# Designing an antibody Fv against Rpo5

How can a binder cover nonpolar side chains while satisfying the charged groups beside them? This site on DNA-directed RNA polymerase subunit Rpo5, from Nitrosopumilus maritimus, mixes both kinds, and burying a charge without a partner is generally costly.

Target sequence: MATKKNQILVPDHIYVPKHEIISKTEAEEVLKKYNCKPTELPLIFVNDPAILGLGVKPGDMIKITRKSPTAGEGLYYRYVVEV

Starting design: VH: QVQLVQSGAEVKKPGSSVKVSCKASGGNFVIYAMHWVRQAPGQGLEWMGGIDPVLGRIDYNQRFKGRVTITADESTSTAYMELSSLRSEDTAVYYCARQDWSPKRGRYIAYWGQGTLVTVSS VL: DIVMTQTPLSLSVTPGQPASISCRSSQSLGSSKGFIFLHWYLQKPGQSPQLLIYFGSNRASGVPDRFSGSGSGTDFTLKISRVEAEDVGVYYCMQQLLLSATFGQGTKLEIK

Computed backbone of the complex, before any changes:
Amino acid sequence: MATKKNQILVPDHIYVPKHEIISKTEAEEVLKKYNCKPTELPLIFVNDPAILGLGVKPGDMIKITRKSPTAGEGLYYRYVVEV
Amino acid sequence: QVQLVQSGAEVKKPGSSVKVSCKASGGNFVIYAMHWVRQAPGQGLEWMGGIDPVLGRIDYNQRFKGRVTITADESTSTAYMELSSLRSEDTAVYYCARQDWSPKRGRYIAYWGQGTLVTVSS
Amino acid sequence: DIVMTQTPLSLSVTPGQPASISCRSSQSLGSSKGFIFLHWYLQKPGQSPQLLIYFGSNRASGVPDRFSGSGSGTDFTLKISRVEAEDVGVYYCMQQLLLSATFGQGTKLEIK
Repeated sequence: MATKKNQILVPDHIYVPKHEIISKTEAEEVLKKYNCKPTELPLIFVNDPAILGLGVKPGDMIKITRKSPTAGEGLYYRYVVEV
Repeated sequence: QVQLVQSGAEVKKPGSSVKVSCKASGGNFVIYAMHWVRQAPGQGLEWMGGIDPVLGRIDYNQRFKGRVTITADESTSTAYMELSSLRSEDTAVYYCARQDWSPKRGRYIAYWGQGTLVTVSS
Repeated sequence: DIVMTQTPLSLSVTPGQPASISCRSSQSLGSSKGFIFLHWYLQKPGQSPQLLIYFGSNRASGVPDRFSGSGSGTDFTLKISRVEAEDVGVYYCMQQLLLSATFGQGTKLEIK
């Protein structure tokens, strides 16, 4: 699979989101909160540079914590898949 | 409800640069990836690059060999694409396009700006 | 890079007749969880592209049910069961396995 290099976003304000694998229990709570299946979440490939080094596997859920100067702290979720 | 409004048409000389803006409204700017796609006269769509603020990622199409710079300003909900060292073959309509996302729909490019014509002529 | 190949590049159809457009990728666009990272767009004359089908077979909001998408692996098909005059334009398949994306060459659909 050919992809571009991962690069950190460099807008007029800079931030570096934190990525972490969450437990199956926490993931189930996220799915209940959104009333959705895991595959209805935004997806991320297991080999994505943003999550390399986390030891993720297909079926994991990633929580992304992004701190923004304008919006404060946001929580976002991605479901891990592979080709 | 989501609208992407681009800056106006530009006429440029070879060797110069152009910076096209794309202002997003009707959503949370930060949670959606923004893409730039161009279309030369009579030609197909060509992806130029994209920026995903949630992932902290920017990807570029290597065909442009570093001539493209994509940035975003969260405070104004505006994305930018700058193309340098312009050539006549860079004459095209440049589109910004935004991913849609929701827990039930996943992600995919769903919304497109109106396009910006950039004409490069000597 | 993933190469996307559309056939045919041009299609002339009598109104009310079916149309079929093929898209082939140089690499599999399916995942182990059954996702298909292949999308279809329509660009009507003088307009910006618009989403038609996402994830291989899901119709975007407002898209008539005469449009359907199918396929897996490297081979994908967009079908229009009964072509209408408003369907004129250029159809593009697009892969997006990661943030990057690749469009097919486009298929121009005309009314005969």

All structures here are modelled, and their binding effects are predicted rather than measured. HC and LC denote the binder's heavy and light chains, and numbering is sequential along each chain. Each trial mutates the reference, meaning the best design so far.

1. Problem: The mutation is R to Y at HC position 57, whose contacts are unknown because the starting design cannot be placed reliably. Does it leave binding unchanged? Solution: No, predicted binding goes up slightly, and this design becomes the reference. HC Y57 rests against target P49 and A50, small nonpolar residues that plausibly suit an aromatic ring.

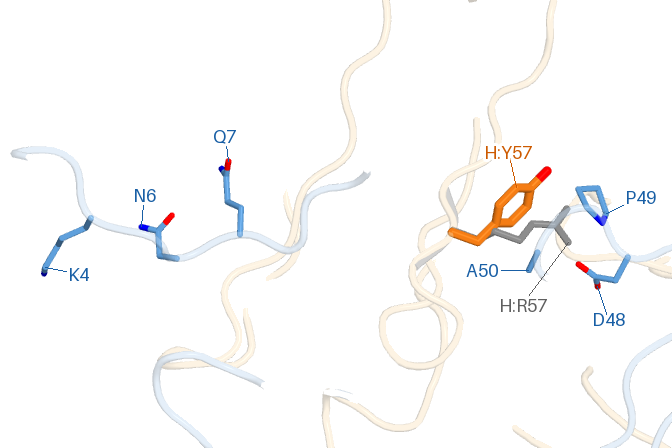
R to Y at HC position 57 is shown with the old side chain gray, the new one orange, and target residues including D48, P49 and A50 blue. These views use one predicted model apiece and draw its polar contacts as dashes; the description keeps to bonds found in a majority of the models.

2. Problem: HC D52 has no steady partner, HC P53 touches target I8 and hydrogen-bonds through its backbone to target R66, and HC Y57 covers target P49 and A50. What's the verdict on D to E, P to L and Y to R at these respective positions? Solution: Unfavourable, with weaker predicted binding. The modelled complex is too uncertain to blame any one mutation.

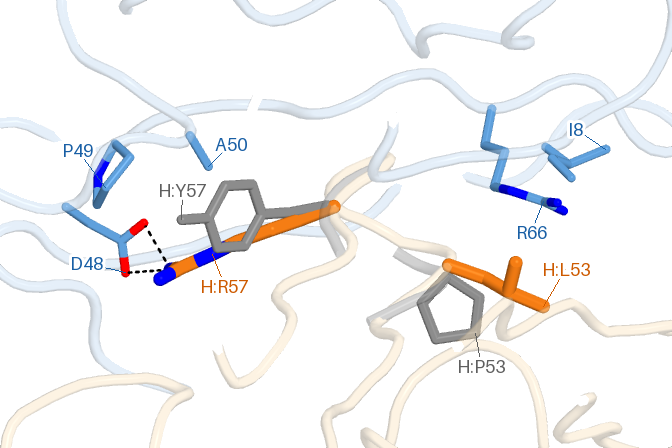
Y to R at HC position 57 and P to L at 53 appear with target I8, D48 and R66.

3. Problem: HC W101 lies against target L41 and P42. Relative to the reference, would W to Y at position 101 be expected to raise or lower binding? Solution: Neither; binding likely stays about the same. In a shifted pose, tyrosine touches target P42 and L43 and hydrogen-bonds to the L43 backbone, perhaps compensating for its smaller ring. The reference keeps tryptophan.

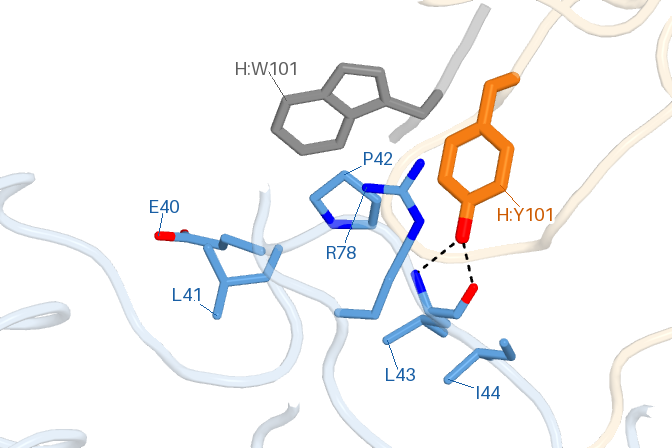
W to Y at HC position 101 appears with target L41, P42 and L43.

4. Problem: HC W101 meets target L41 and P42, HC R105 grazes target T39 and L43, and HC R107 forms a salt bridge with target D48. Does combining W to N at position 101, R to Y at 105 and R to F at 107 leave binding unchanged? Solution: No, predicted binding goes down. Lost packing or charge could contribute, but no dependable structure shows the cause.

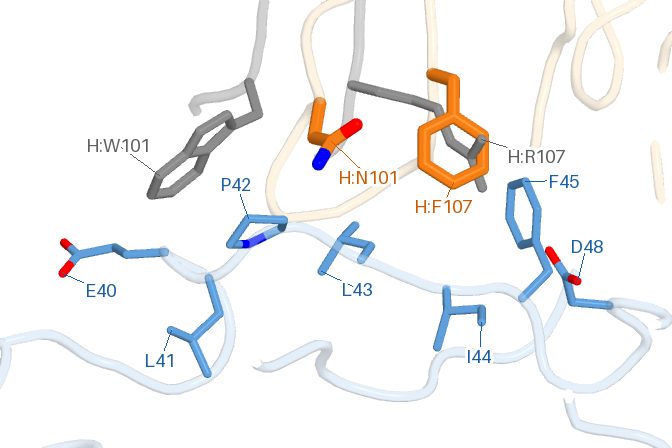
W to N at HC position 101 and R to F at 107 appear with target L41, P42 and D48.

5. Problem: HC L55 nestles against target I44 and A50, its backbone hydrogen-bonded to target H19, while HC W101 touches target L41 and P42. What's the verdict on L to V at position 55 with W to F at 101? Solution: Unfavourable, as computed binding weakens. The new contacts are uncertain, and either smaller side chain might leave a gap.

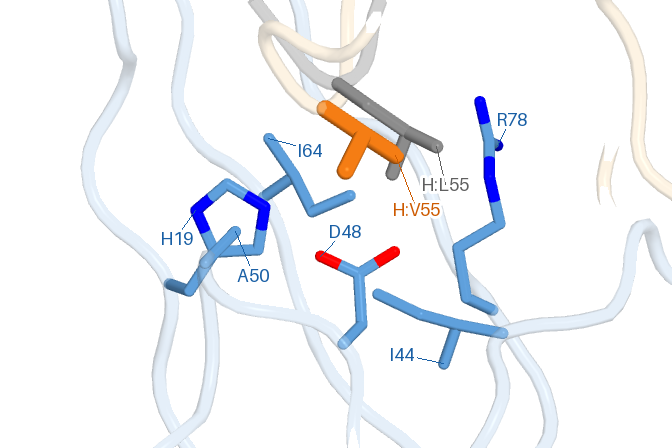
L to V at HC position 55 appears with target H19, I44 and A50.

6. Problem: HC W101 contacts target L41 and P42, and LC F35 contacts target L43. Would W to F at HC position 101 with F to Y at LC position 35 raise or lower binding? Solution: Neither, by prediction, so the reference stays. HC F101 retains target P42, LC Y35 has no steady partner, and the shifted binder reaches target A2, T3 and K5. Tolerance of HC F101 here casts suspicion on the valine in trial 5.

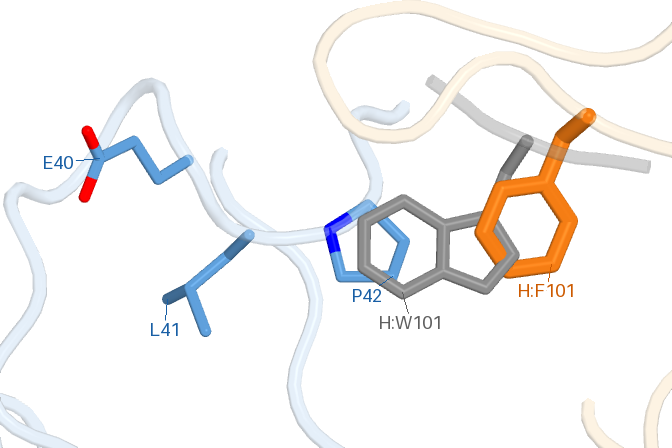
W to F at HC position 101 appears with target E40, L41 and P42.

7. Problem: HC L55, in CDR-H2, contacts target H19, I44 and A50. Does L to W at position 55 leave binding unchanged? Solution: No, modelled binding goes down, and this mutation alone is responsible. Tryptophan may be too bulky or the wrong shape, although no reliable pose confirms this.

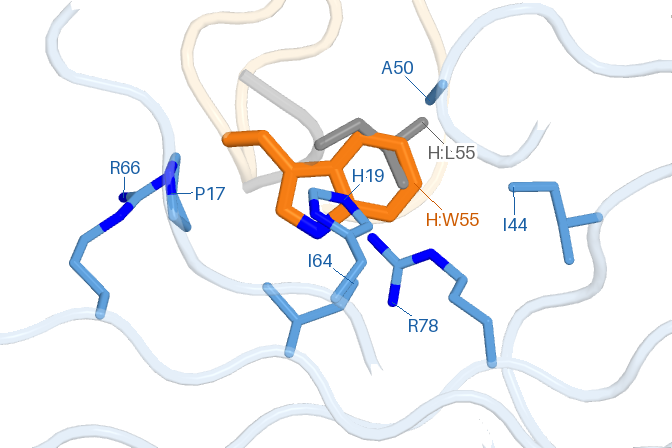
L to W at HC position 55 appears with target H19, I44, A50 and I64.

8. Problem: HC L55 meets target H19, I44 and A50, HC R105 brushes target T39 and L43, and LC S32 hydrogen-bonds to the backbone of target E82. What's the verdict on L to Q, R to Y and S to K at these respective positions? Solution: Unfavourable, with weaker binding expected and no clear placement. Glutamine may suit the nonpolar patch poorly, or losing the serine hydroxyl may cost a hydrogen bond.

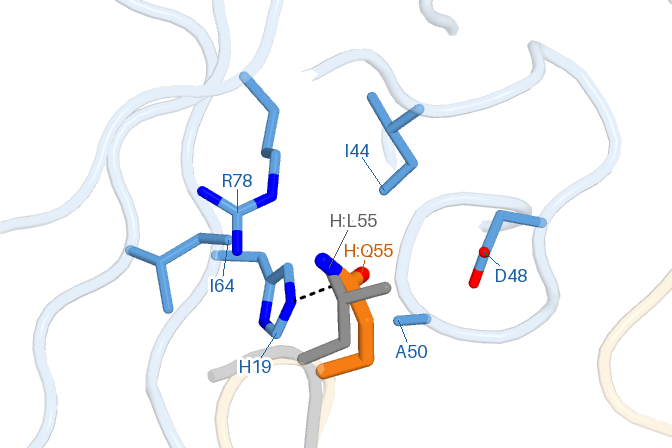
L to Q at HC position 55 appears with target H19, I44 and A50.

9. Problem: HC I31 grazes target Y76 and R78, and HC L55 contacts target H19, I44 and A50. HC K104 touches target E40 and pairs backbones with target T39. Would I to V at position 31, L to F at 55 and K to I at 104 raise or lower binding? Solution: Lower it, the prediction says. The contacts are unresolved, but another loss on replacing HC L55 suggests that leucine's shape matters.

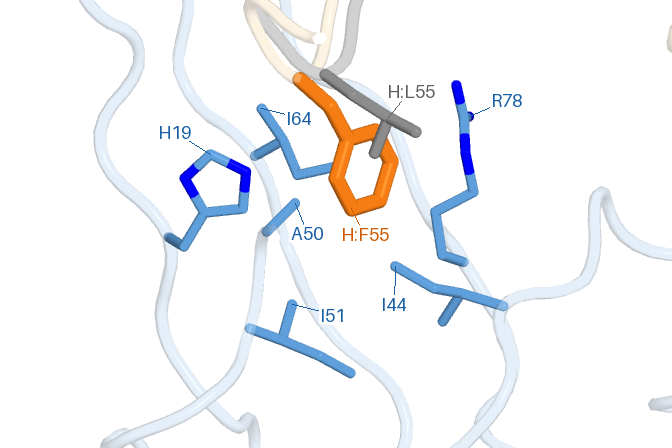
L to F at HC position 55 appears with target I44, A50 and I64.

10. Problem: LC L98, in CDR-L3, sits against target F45, D48 and P49. Does L to Q at position 98 leave binding unchanged? Solution: Yes, predicted binding is essentially unchanged, and the reference stays. The pose becomes uncertain, so contacts cannot explain this tolerance.

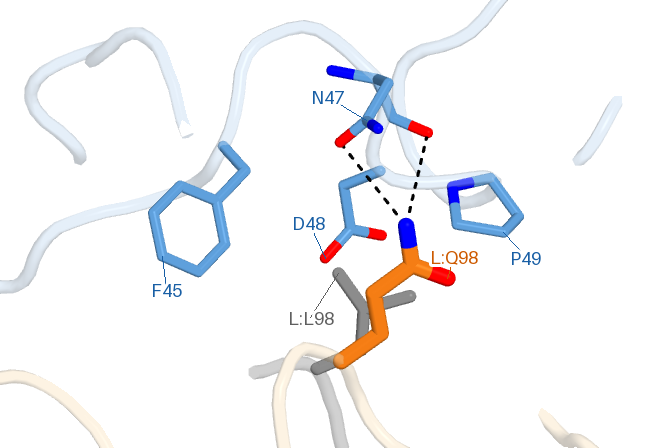
L to Q at LC position 98 appears with target F45, D48 and P49.

11. Problem: HC R107 pairs with target D48, LC S31 touches target F45, and LC L98 meets target F45, D48 and P49. Would R to G, S to K and L to H at these respective positions raise or lower binding? Solution: Neither; binding is expected to hold level, and none is kept. The pose shifts, HC G107 has no steady contact, and LC K31 skims target V83. LC H98 keeps leucine's partners, adds target N47 and hydrogen-bonds to target D48, possibly offsetting the lost salt bridge.

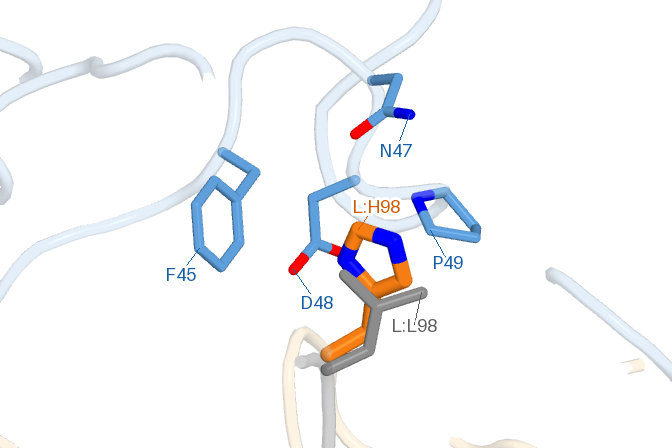
L to H at LC position 98 appears with target F45, N47, D48 and P49.

12. Problem: HC I31 lightly touches target Y76 and R78, and HC R107 forms its salt bridge with target D48. Does I to D at position 31 with R to N at 107 leave binding unchanged? Solution: No, predicted binding goes up, and both mutations enter the reference. HC D31 hydrogen-bonds to target Y76, while HC N107 lies against target P42 and L43 and bonds to the L43 backbone. In the shifted pose, HC Y57 hydrogen-bonds to target D48. Short polar side chains seem to fit, though neither earns the credit alone.

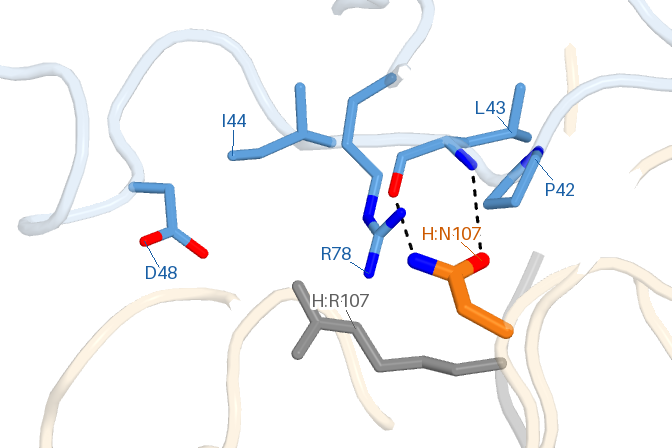
R to N at HC position 107 appears with target P42, L43 and D48.

13. Problem: The HC P53 backbone bonds to target R66, HC W101 now touches target P42, and LC L98 meets target F45 and D48. Does making P to L, W to Y and L to F at these respective positions leave binding unchanged? Solution: No, computed binding goes down. The new residues add target I8, R78 and N47, respectively. However, the binder shifts, parting HC L55 from target A50 and breaking the bond between HC Y57 and target D48, which may outweigh the gains.

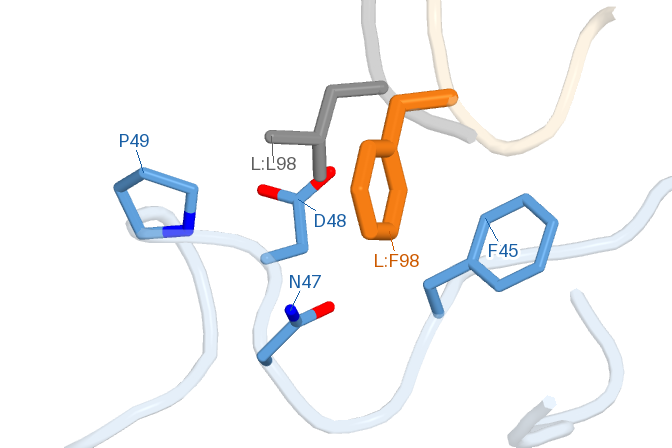
L to F at LC position 98 appears with target F45, N47 and D48.

14. Problem: HC P53 bonds to target R66, HC P103 rests on target Y34, and LC F35 covers target T39, L43 and V81. What's the verdict on P to E, P to I and F to L at these respective positions? Solution: Unfavourable, with weaker predicted binding. HC E53 gains a salt bridge to target R66 and HC I103 adds target C36 and L41, while LC L35 loses target V81. These contacts do not clearly explain the decline; removing prolines may loosen the loops.

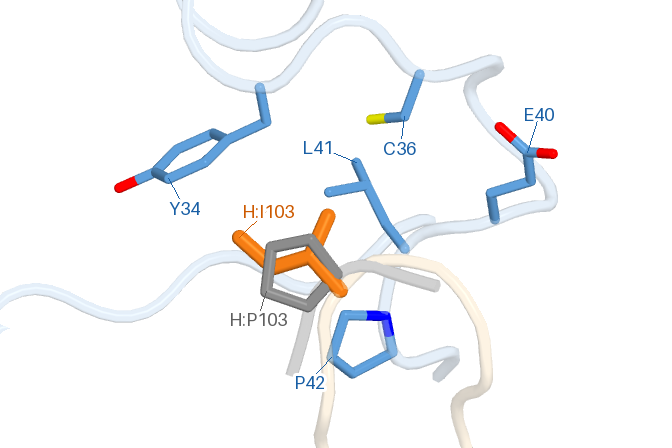
P to I at HC position 103 appears with target Y34, C36 and L41.

15. Problem: HC P53 bonds to target R66, HC Y57 bonds to target D48 and covers P49 and A50, and HC W101 touches target P42. Would P to L at position 53, Y to R at 57 and W to L at 101 be expected to raise or lower binding? Solution: Raise it, most likely, and all three are kept. HC L53 retains the backbone bond, HC R57 forms a salt bridge with target D48, and HC L101 grazes target P42 and R78. The pose shifts, pairing HC D52 with target R78. The first two mutations also occur in unfavourable trial 2, so the gain may depend on keeping HC D52, shrinking HC W101 or inheriting the trial 12 mutations.

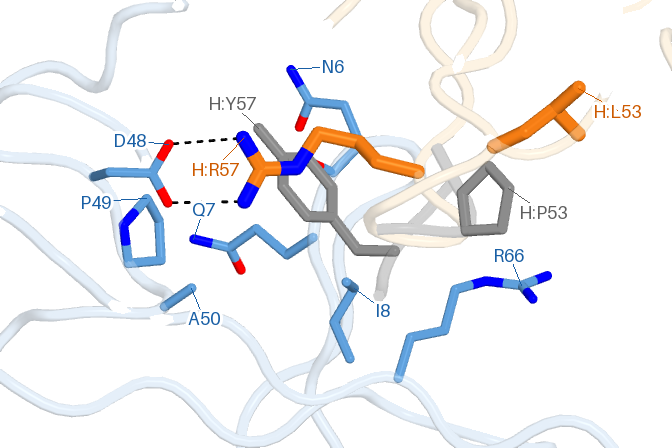
Y to R at HC position 57 and P to L at 53 appear with target D48, P49 and R66.

The best design comes from trial 15 and is predicted to bind far better than the start, with moderate confidence in its interface. It carries HC D31, L53, L101 and N107, with HC position 57 back to arginine.

Final design: VH: QVQLVQSGAEVKKPGSSVKVSCKASGGNFVDYAMHWVRQAPGQGLEWMGGIDLVLGRIDYNQRFKGRVTITADESTSTAYMELSSLRSEDTAVYYCARQDLSPKRGNYIAYWGQGTLVTVSS VL: DIVMTQTPLSLSVTPGQPASISCRSSQSLGSSKGFIFLHWYLQKPGQSPQLLIYFGSNRASGVPDRFSGSGSGTDFTLKISRVEAEDVGVYYCMQQLLLSATFGQGTKLEIK

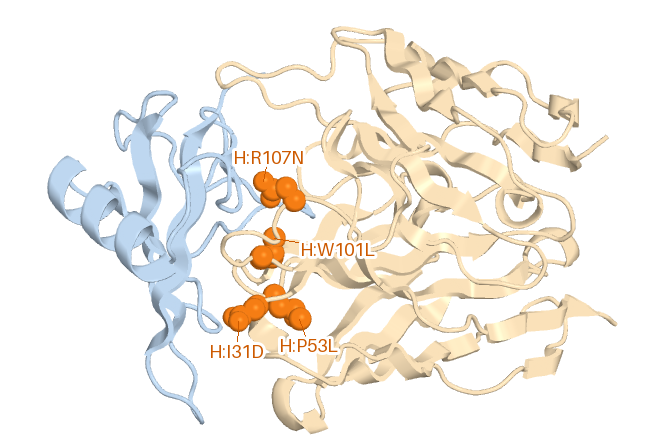
The final complex shows the target in pale blue, the binder in pale orange and side chains differing from the start as orange spheres.

The predictions favour complementary charges: HC D52, R57 and framework E74 opposite target R78, D48 and R66, respectively. They also favour short hydrogen-bonding side chains, with HC D31 at target Y76, HC N107 at the target L43 backbone and LC S32 at the target E82 backbone.

For packing, they favour leucine at HC position 55, finally against target I64 and R78, and the nonpolar LC F35, F37, L97 and L98 across target L43, F45 and V81. HC P103 and K104 hold the region around target Y34 and E40. Most of these roles rest on modelled contacts rather than isolated mutations. The predictions discourage replacing HC L55, especially with tryptophan, and adding local contacts at the expense of the surrounding fit.